The target is an AraC effector-binding domain-containing protein from bacteria; the binder is a 70-residue minibinder.

Target sequence: MQPQIRTLSPKKLIGQRLQMSIAKNLTFELWSRFMPRRKELENAIGSNLYSLQVYDSKLDIKDFNPSTLFDKWAAIEVSDLDNVPVEMESLELAGGLYAVFLYKGKPSDFAPTFNYIFNEWLPNSEFELDNNRPHFEILGEKYKNNDPDSEEEVWVPIRKKS

Starting binder, the first template: NEEEEELVEKIFELLREIIRRRAEDSDDDDDFDFLIANSFYFFPMSVDRAFGFPDPTEFLEAILEFLEEQ

Computed backbone of the complex, before any changes:
Amino acid sequence: MQPQIRTLSPKKLIGQRLQMSIAKNLTFELWSRFMPRRKELENAIGSNLYSLQVYDSKLDIKDFNPSTLFDKWAAIEVSDLDNVPVEMESLELAGGLYAVFLYKGKPSDFAPTFNYIFNEWLPNSEFELDNNRPHFEILGEKYKNNDPDSEEEVWVPIRKKS
Amino acid sequence: NEEEEELVEKIFELLREIIRRRAEDSDDDDDFDFLIANSFYFFPMSVDRAFGFPDPTEFLEAILEFLEEQ
């Protein structure tokens, strides 16, 4: 499996955000609240769904544990941020260099793919993780809920090794 | 719920043991920092996918099974 190395252009996103931890995870609640309301976003660019994890910039990655708080986003790209619906929020996703992996499979089969990315591909590449930018997934037209034929993009923020 | 939280704690305990063993086998301090970075990106991203479903237990058990083979 080889990623595409891509430069992300900056994006305007509108969606919903919940603070959570891995141990007290609210991802299902987040998506359950957001999906019925996505049609309120009349300025959407396409139909891709963005799943983002945003960590505190002061987080020392060595301190990460199951209780570490982060913001989870469920969002859609929009053309402008002029009209944010009630109880939604905007996010400006900064551009930058990403390794983009196509994942095909069910969520339960994901662990081997991420093990390959981080323990085989990344260490043998000219890149390292850029912890200052969010990692995220794009759920596009080929995404299928809990289906072995589902496809999605995994966007890993990278920078060249010094 | 408590069952999910216990599975997450087991996953992270096993992850810490894997990191410790790999660090002890490494002669290079950069390898240890790399293992730490991988662990905080890889396993949170894997575990978080389980919570996109109303009953994450099956997915958490699959992650745990994978780690037990490492």

Every structure here is a computed model, and whether a mutation helps, hurts or leaves binding unchanged is also a computed judgement, not a laboratory measurement.

### Mutant 1: Val8Tyr

The first mutation swaps a small aliphatic side chain on the binder's helix 1 for a large aromatic one. The mutant ranks worse than the template. In the template, Val8 rests against the target's Ile22 and Pro66, two nonpolar neighbors that suit a compact, greasy side chain. For Tyr8 the model gives no placement reliable enough to read contacts from. The likely problem is size: tyrosine is much bulkier than valine and brings a polar hydroxyl to a nonpolar spot. The template keeps Val8.

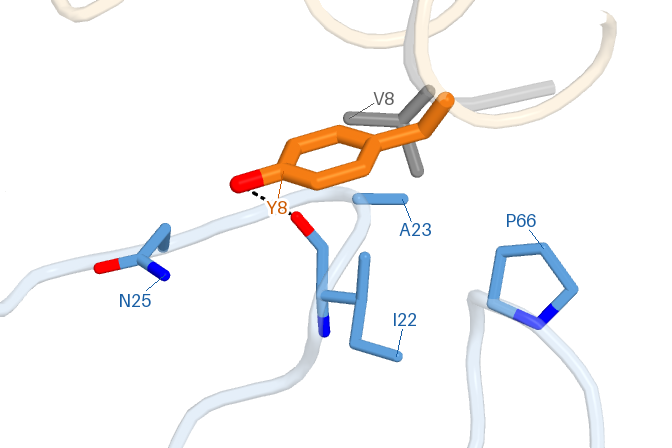
Close-up of Val8Tyr, with the old side chain in gray, the new one in orange, and target residues including Ile22 and Pro66 in blue. The close-ups each come from a single predicted structure, whose polar contacts are dashed; the text counts only contacts that most of the models share.

### Mutant 2: Glu5Asp

One turn earlier on helix 1, glutamate becomes aspartate, which keeps the negative charge but shortens the side chain. Computed binding goes down. Glu5 forms a salt bridge with the target's Lys24 in the template, while the position of Asp5 is too uncertain in the model to say whether any of that pairing survives. Since the charge is the same, the shorter reach is the natural suspect, though the model cannot confirm it. Glu5 stays.

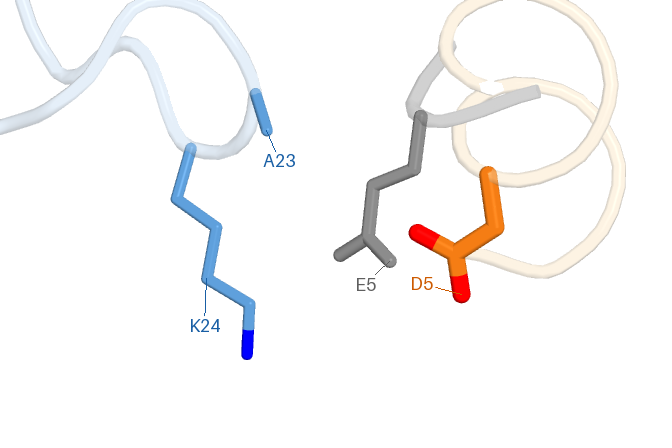
Close-up of Glu5Asp near the target's Ala23 and Lys24.

### Mutant 3: Phe53Tyr

This mutation, in the loop after helix 2, adds a single hydroxyl group to an aromatic ring. The mutant ranks far better and becomes the new template. Phe53 lies against the target's Pro107, Asn145 and Asn146. Tyr53 keeps all three neighbors and adds hydrogen bonds to Asn145 and to the backbone of Asn146. Phenylalanine could offer these polar partners only its ring, so the hydroxyl plausibly accounts for much of the gain. Elsewhere, the binder's Glu5 also comes to lie along Lys24, a small change that may or may not matter.

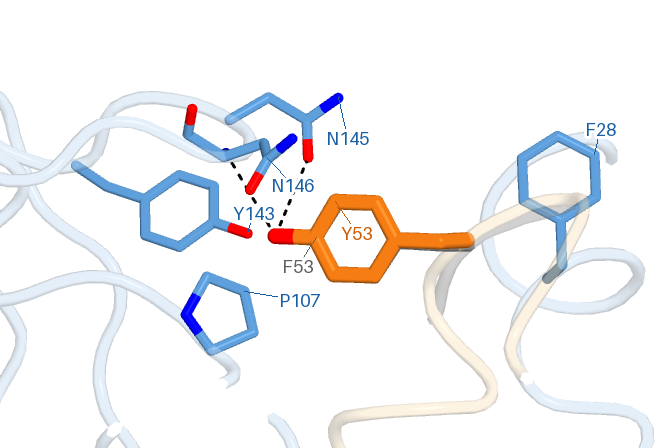
Close-up of Phe53Tyr beside the target's Pro107, Asn145 and Asn146.

### Mutant 4: Arg49Lys

On helix 2, one positively charged side chain replaces another. The mutant ranks far worse than the template. Arg49 does two jobs there: it lies against the target's Phe110, Phe114 and Glu137, and it forms salt bridges with Glu137 and Glu152. Lys49 retains only the salt bridge with Glu152. Positive charge alone therefore seems insufficient, and arginine's larger, flatter end group is probably better at covering the phenylalanines while pairing with acids. The whole binder also shifts in the model, with small contact changes at other positions, so the loss may not be entirely local. Arg49 remains.

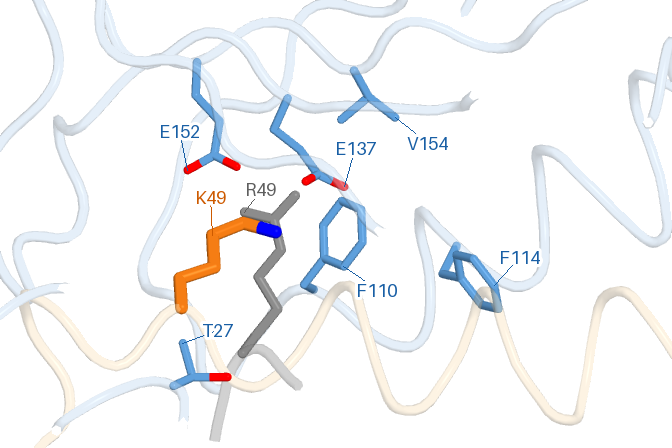
Close-up of Arg49Lys among target residues including Phe110, Phe114, Glu137 and Glu152.

### Mutant 5: Pro44Ile

Also on helix 2, a proline gives way to a branched aliphatic residue. The modelled interface improves by a large margin, and this mutant becomes the template. Pro44 sits near the target's Ile22, Gln53, Tyr55 and Phe64 but makes only slight contact with them. Ile44 settles firmly against Tyr55 and Phe64, and its larger nonpolar surface is a reasonable explanation for the gain.

Other contacts move too. The binder's Asp33 gains a salt bridge with Lys62, Phe34 reaches Glu128 and Phe40 reaches Lys62, while Ile36 leaves Ile61, Asn38 loses its hydrogen bond to Asn119 and Phe40 leaves Leu59. How much of the improvement belongs to these shifts is unclear.

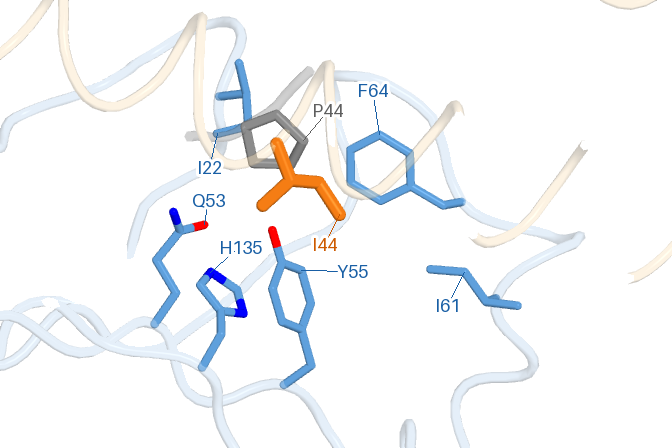
Close-up of Pro44Ile near target residues including Tyr55 and Phe64.

### Mutant 6: Met45Arg

Next door on helix 2, a flexible nonpolar side chain becomes a long, charged one. The mutant ranks level with the template, so Met45 is kept. Met45 lies against the target's Phe114, Phe118 and His135. Arg45 holds on to all three and adds hydrogen bonds to His135 and to the backbone of Phe136 and Trp155, plus a salt bridge with Glu137.

That longer list of contacts brings no predicted benefit. Some losses may offset it: the binder's Phe40 leaves Lys62, Tyr41 loses its hydrogen bond to Asn131, and Asp48 ends up near Glu137, where two negative charges should repel.

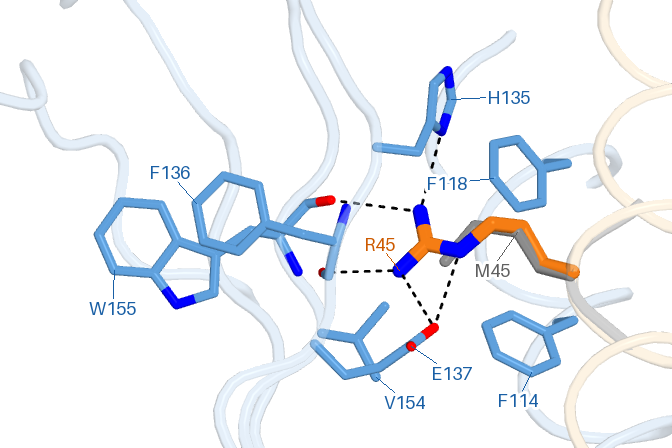
Close-up of Met45Arg among target residues including Phe114, Phe118, His135 and Glu137.

### Mutant 7: Phe12Trp

Back on helix 1, one aromatic residue replaces another, larger one. Computed binding is essentially unchanged, and the template stands. Both Phe12 and Trp12 cover the target's Phe64, Asn65 and Pro66, so the broad nonpolar contact survives the swap. The bigger ring system does come with losses nearby: the binder's Val8 no longer touches Ile22 or Pro66, and Glu9 comes away from Pro66. Any benefit from the larger side chain may be cancelled there.

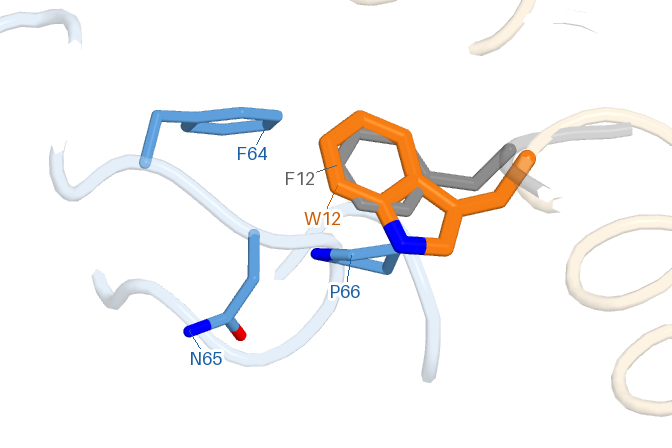
Close-up of Phe12Trp against the target's Phe64, Asn65 and Pro66.

### Mutant 8: Phe12Ser

The same position now receives a small polar side chain. This time the mutant ranks far worse. Of the three target residues that Phe12 covers, Ser12 touches only Pro66, leaving Phe64 and Asn65 without their aromatic partner. The binder's Arg16 gains a hydrogen bond to the backbone of Phe64, but this evidently does not compensate in the model. Contacts on helix 2 are lost as well, including the salt bridge between Asp33 and Lys62. Read beside Phe12Trp, the result suggests that a large aromatic surface is what matters here. Phe12 stays.

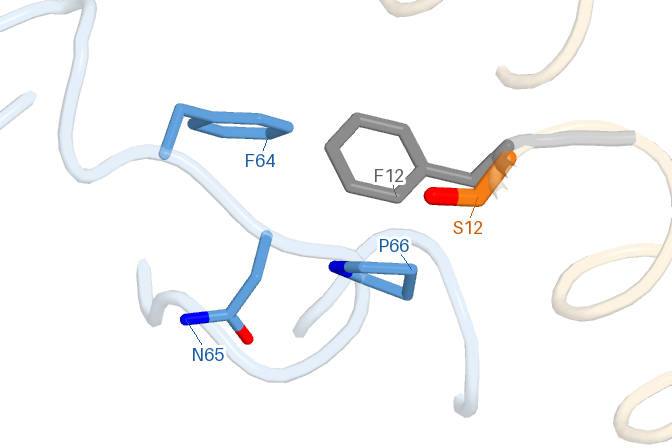
Close-up of Phe12Ser near the target's Phe64, Asn65 and Pro66.

### Mutant 9: Arg49Leu

Position 49 on helix 2 is tried again, this time with a nonpolar side chain of moderate size. The mutant ranks worse than the template. In the current template, Arg49 lies against Phe110 and Phe114 and forms a salt bridge with Glu152. Leu49 keeps both phenylalanine contacts but, having no charge, cannot pair with the glutamate.

This complements Arg49Lys, which kept that salt bridge and lost the phenylalanines. Neither half of arginine's role appears to be enough alone. The binder's Asp48 also loses its hydrogen bonds to Asn25 and Thr27, which may add to the decline. Arg49 stays.

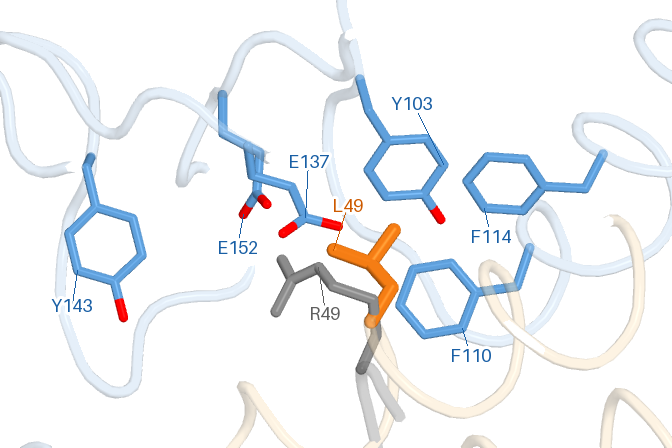
Close-up of Arg49Leu among target residues including Phe110, Phe114 and Glu152.

### Mutant 10: Ile36Gln

Near the start of helix 2, a nonpolar side chain becomes a polar one of similar length. The predicted ranking does not move, and Ile36 is retained. Both Ile36 and Gln36 lie along the target's Lys62, whose long side chain has a nonpolar stretch as well as a charged end, so it can plausibly accommodate either type. The salt bridge between the binder's Asp33 and Lys62 disappears in this model without a visible penalty.

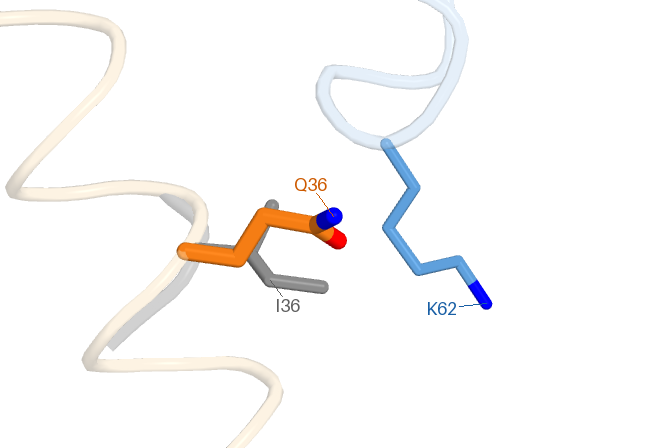
Close-up of Ile36Gln beside the target's Lys62.

### Mutant 11: Tyr41Gln

Farther along helix 2, an aromatic residue is replaced by a smaller polar one. The mutant ranks about the same as the template, which is left unchanged. Tyr41 touches the target's Ile61, Phe118, Leu129 and His135 and forms a hydrogen bond to Asn131. Gln41 gives up Ile61 and Asn131, keeps Phe118 and Leu129, and meets His135 through a hydrogen bond instead. The retained contacts and the new polar one may roughly balance what is lost, so this position appears tolerant.

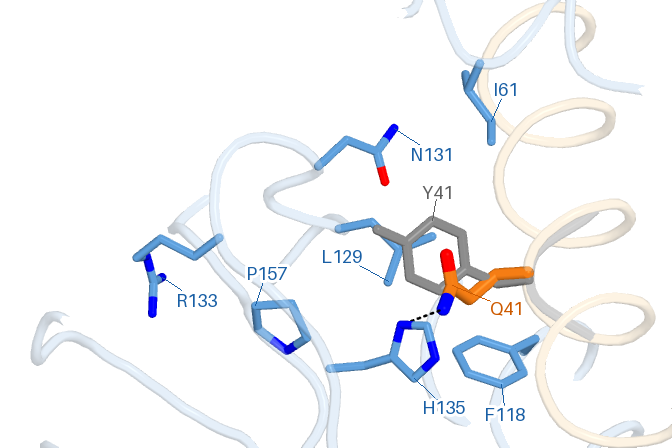
Close-up of Tyr41Gln among target residues including Phe118, Leu129, Asn131 and His135.

### Mutant 12: Phe59Trp

On helix 3, phenylalanine becomes tryptophan. The modelled interface neither gains nor loses noticeably, and the template keeps Phe59. Both side chains rest on the target's Pro107 and Ser108, so the aromatic contact is preserved. The only other recorded change is the binder's Ser46 touching Phe114. Greater bulk brings no new partner at this position, which fits the flat result.

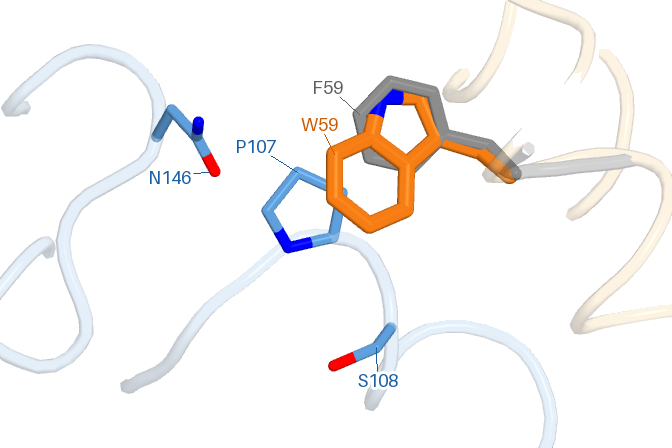
Close-up of Phe59Trp near the target's Pro107, Ser108 and Asn146.

### Mutant 13: Val8Gly

Position 8 on helix 1 returns, now losing its side chain altogether. Computed binding falls sharply. Val8 touches the target's Ile22, Ala23 and Pro66 in this template, whereas Gly8 holds no lasting contact with any of them. Glycine has no side chain to fill the space and also tends to loosen helices, so either effect could contribute. The binder's Glu5 loses its contact with Lys24 as well. Val8 is kept.

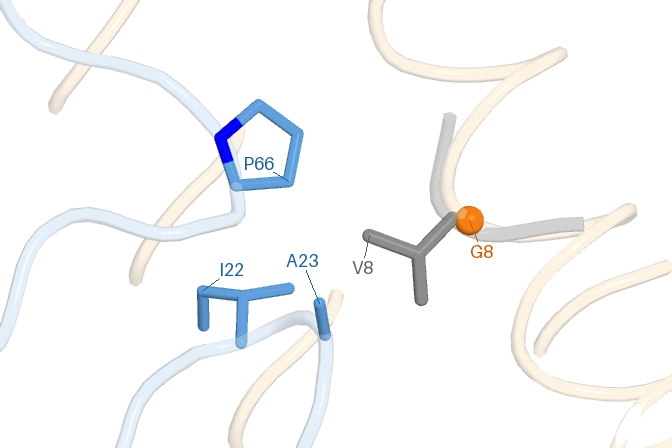
Close-up of Val8Gly near the target's Ile22, Ala23 and Pro66.

### Mutant 14: Val8Trp

The same site now takes the largest natural side chain. The mutant ranks far worse. No dependable position for Trp8 emerges from the model, so its contacts cannot be compared with those of Val8 against Ile22, Ala23 and Pro66. Alongside the tyrosine and glycine mutants, the pattern suggests a space that needs filling but does not welcome a bulky aromatic. The template is unchanged.

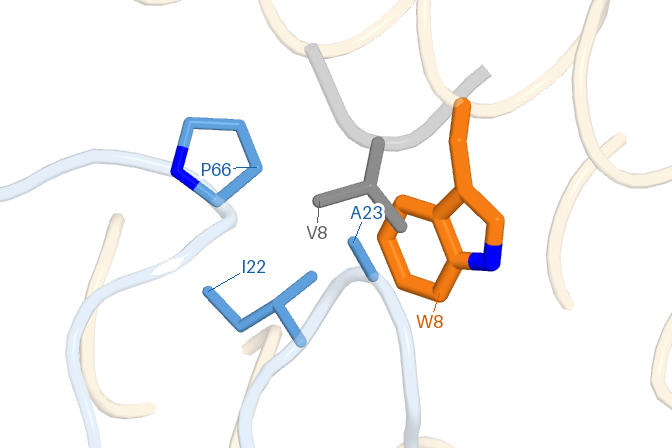
Close-up of Val8Trp near the target's Ile22, Ala23 and Pro66.

### Mutant 15: Phe42Ser

In the middle of helix 2, a large aromatic side chain becomes a small polar one. The mutant ranks worse. Phe42 spreads over the target's Ala111, Phe114, Asn115 and Phe118. Ser42 still touches the two phenylalanines and forms a hydrogen bond to the backbone of Asn115, but it no longer covers Ala111. One hydrogen bond probably cannot replace so much nonpolar surface. Nearby, the binder's Ser46 picks up Ala111 while Phe43 loses Pro66. Phe42 remains.

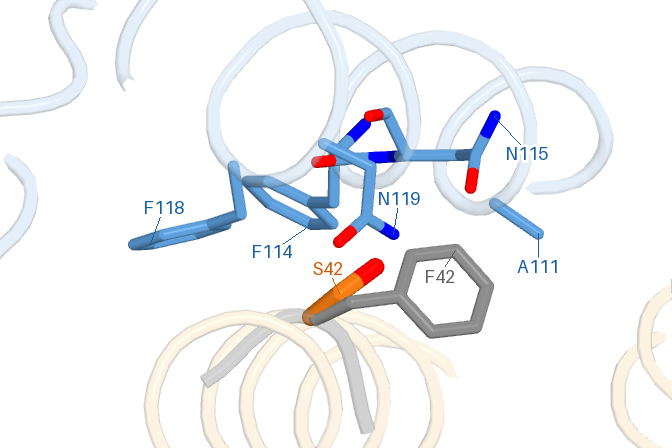
Close-up of Phe42Ser among target residues including Ala111, Phe114, Asn115 and Phe118.

### Mutant 16: Gly52Lys

Near the end of helix 2, a residue with no side chain gains a long, positively charged one. The mutant ranks on a par with the template, so Gly52 stays. Gly52 only grazes the target's Thr27 and Phe28. Lys52 forms salt bridges with Glu137 and Glu152, and the binder's Arg49 pairs with Glu137 too. Against that, Asp48 loses its hydrogen bond to Thr27. Why two new salt bridges earn no predicted gain is not clear from the contacts; Arg49 already serves Glu152, so part of the new pairing may be redundant.

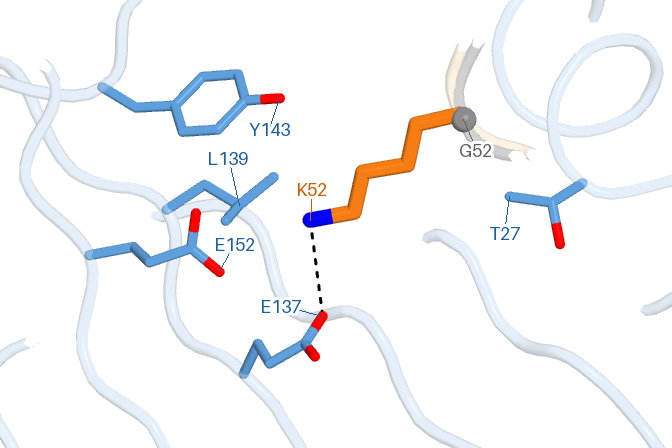
Close-up of Gly52Lys near target residues including Thr27, Glu137 and Glu152.

### Mutant 17: Phe40His

On the same helix, a nonpolar aromatic ring is exchanged for a smaller, more polar one. Computed binding holds steady, and Phe40 stays in the template. Phe40 lies against the target's Ile61, Lys62 and Phe64. His40 keeps Lys62 and Phe64 and meets Ile61 through a hydrogen bond to its backbone. That trade may explain the even result. The salt bridge between the binder's Asp33 and Lys62 gives way to simple contact, again without apparent cost.

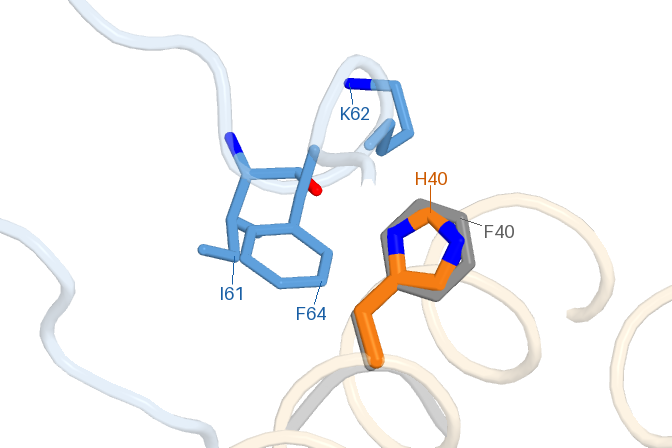
Close-up of Phe40His beside the target's Ile61, Lys62 and Phe64.

### Mutant 18: Phe40Tyr

Here the ring at position 40 stays and gains a hydroxyl group. The mutant and the template rank about equally, so nothing is carried forward. Tyr40 touches the same Ile61, Lys62 and Phe64 as Phe40 does. Unlike the hydroxyl added at position 53, this one finds no hydrogen-bonding partner on the target in the model, which is consistent with the lack of gain.

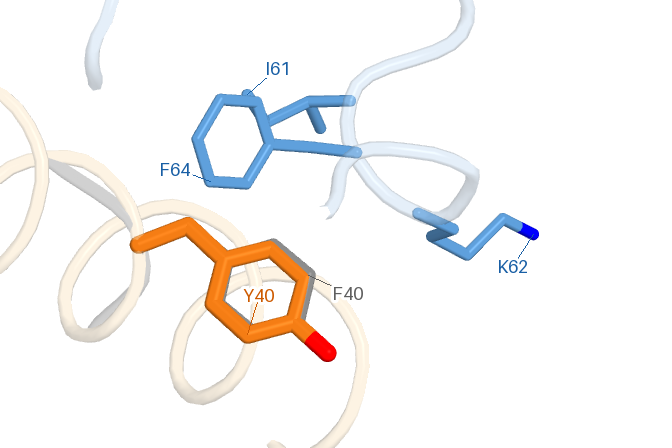
Close-up of Phe40Tyr beside the target's Ile61, Lys62 and Phe64.

### Mutant 19: Pro54Ile

In the loop after helix 2, a rigid proline is replaced by flexible, branched isoleucine. The mutant ranks far worse. Pro54 rests against the target's Phe28, but Ile54 has no trustworthy placement in the model, so the lost contacts cannot be listed. Proline restricts the backbone in a way isoleucine does not, and losing that restraint next to Tyr53 may be part of the cause. The template keeps Pro54.

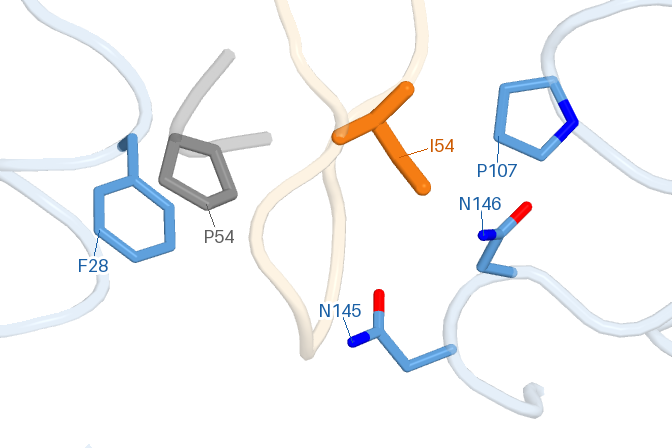
Close-up of Pro54Ile, with the mutant laid onto the template's pose, near target residues including Phe28 and Pro107.

### What this target wants from a binder

The best design carries two mutations, Phe53Tyr and Pro44Ile, and ranks far better than the starting binder.

Final binder sequence: NEEEEELVEKIFELLREIIRRRAEDSDDDDDFDFLIANSFYFFIMSVDRAFGYPDPTEFLEAILEFLEEQ

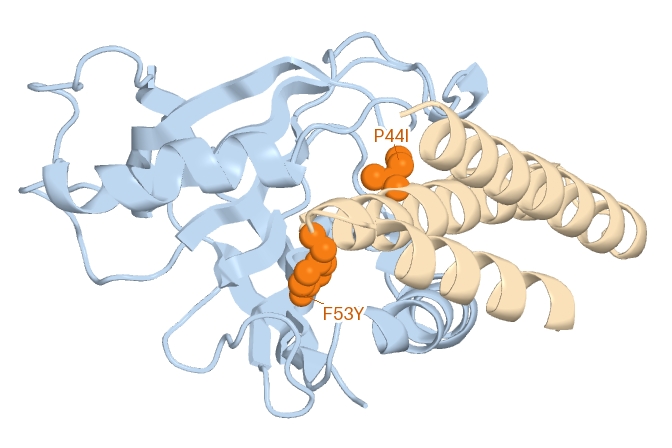
The whole final complex, with the target in pale blue, the binder in pale orange, and the side chains that differ from the start as orange spheres.

The predictions favor nonpolar side chains matched in size to their surroundings. On helix 1, position 8 wants something compact like valine against Ile22, Ala23 and Pro66; glycine, tyrosine and tryptophan all rank lower. Position 12 wants a large aromatic over Phe64, Asn65 and Pro66. On helix 2, isoleucine at 44 suits Tyr55 and Phe64, and phenylalanine at 42 outranks serine.

Polar groups seem to pay where they complete an otherwise good contact. Tyrosine at 53 combines its ring with a hydrogen bond to the backbone of Asn146. Arginine at 49 joins phenylalanine contact to a salt bridge with Glu152, and neither lysine nor leucine replaces it. Glutamate at 5 is preferred over aspartate near Lys24, and proline at 54 over isoleucine near Phe28, though the models do not show clearly why.

Positions 36, 40, 41, 45, 52 and 59 tolerate the changes tried, which makes them candidates for adjusting other properties. What to avoid is shrinking the aromatics at 12 and 42, crowding or emptying position 8, and assuming that extra salt bridges or hydrogen bonds will raise predicted binding: at 45 and 52 they do not.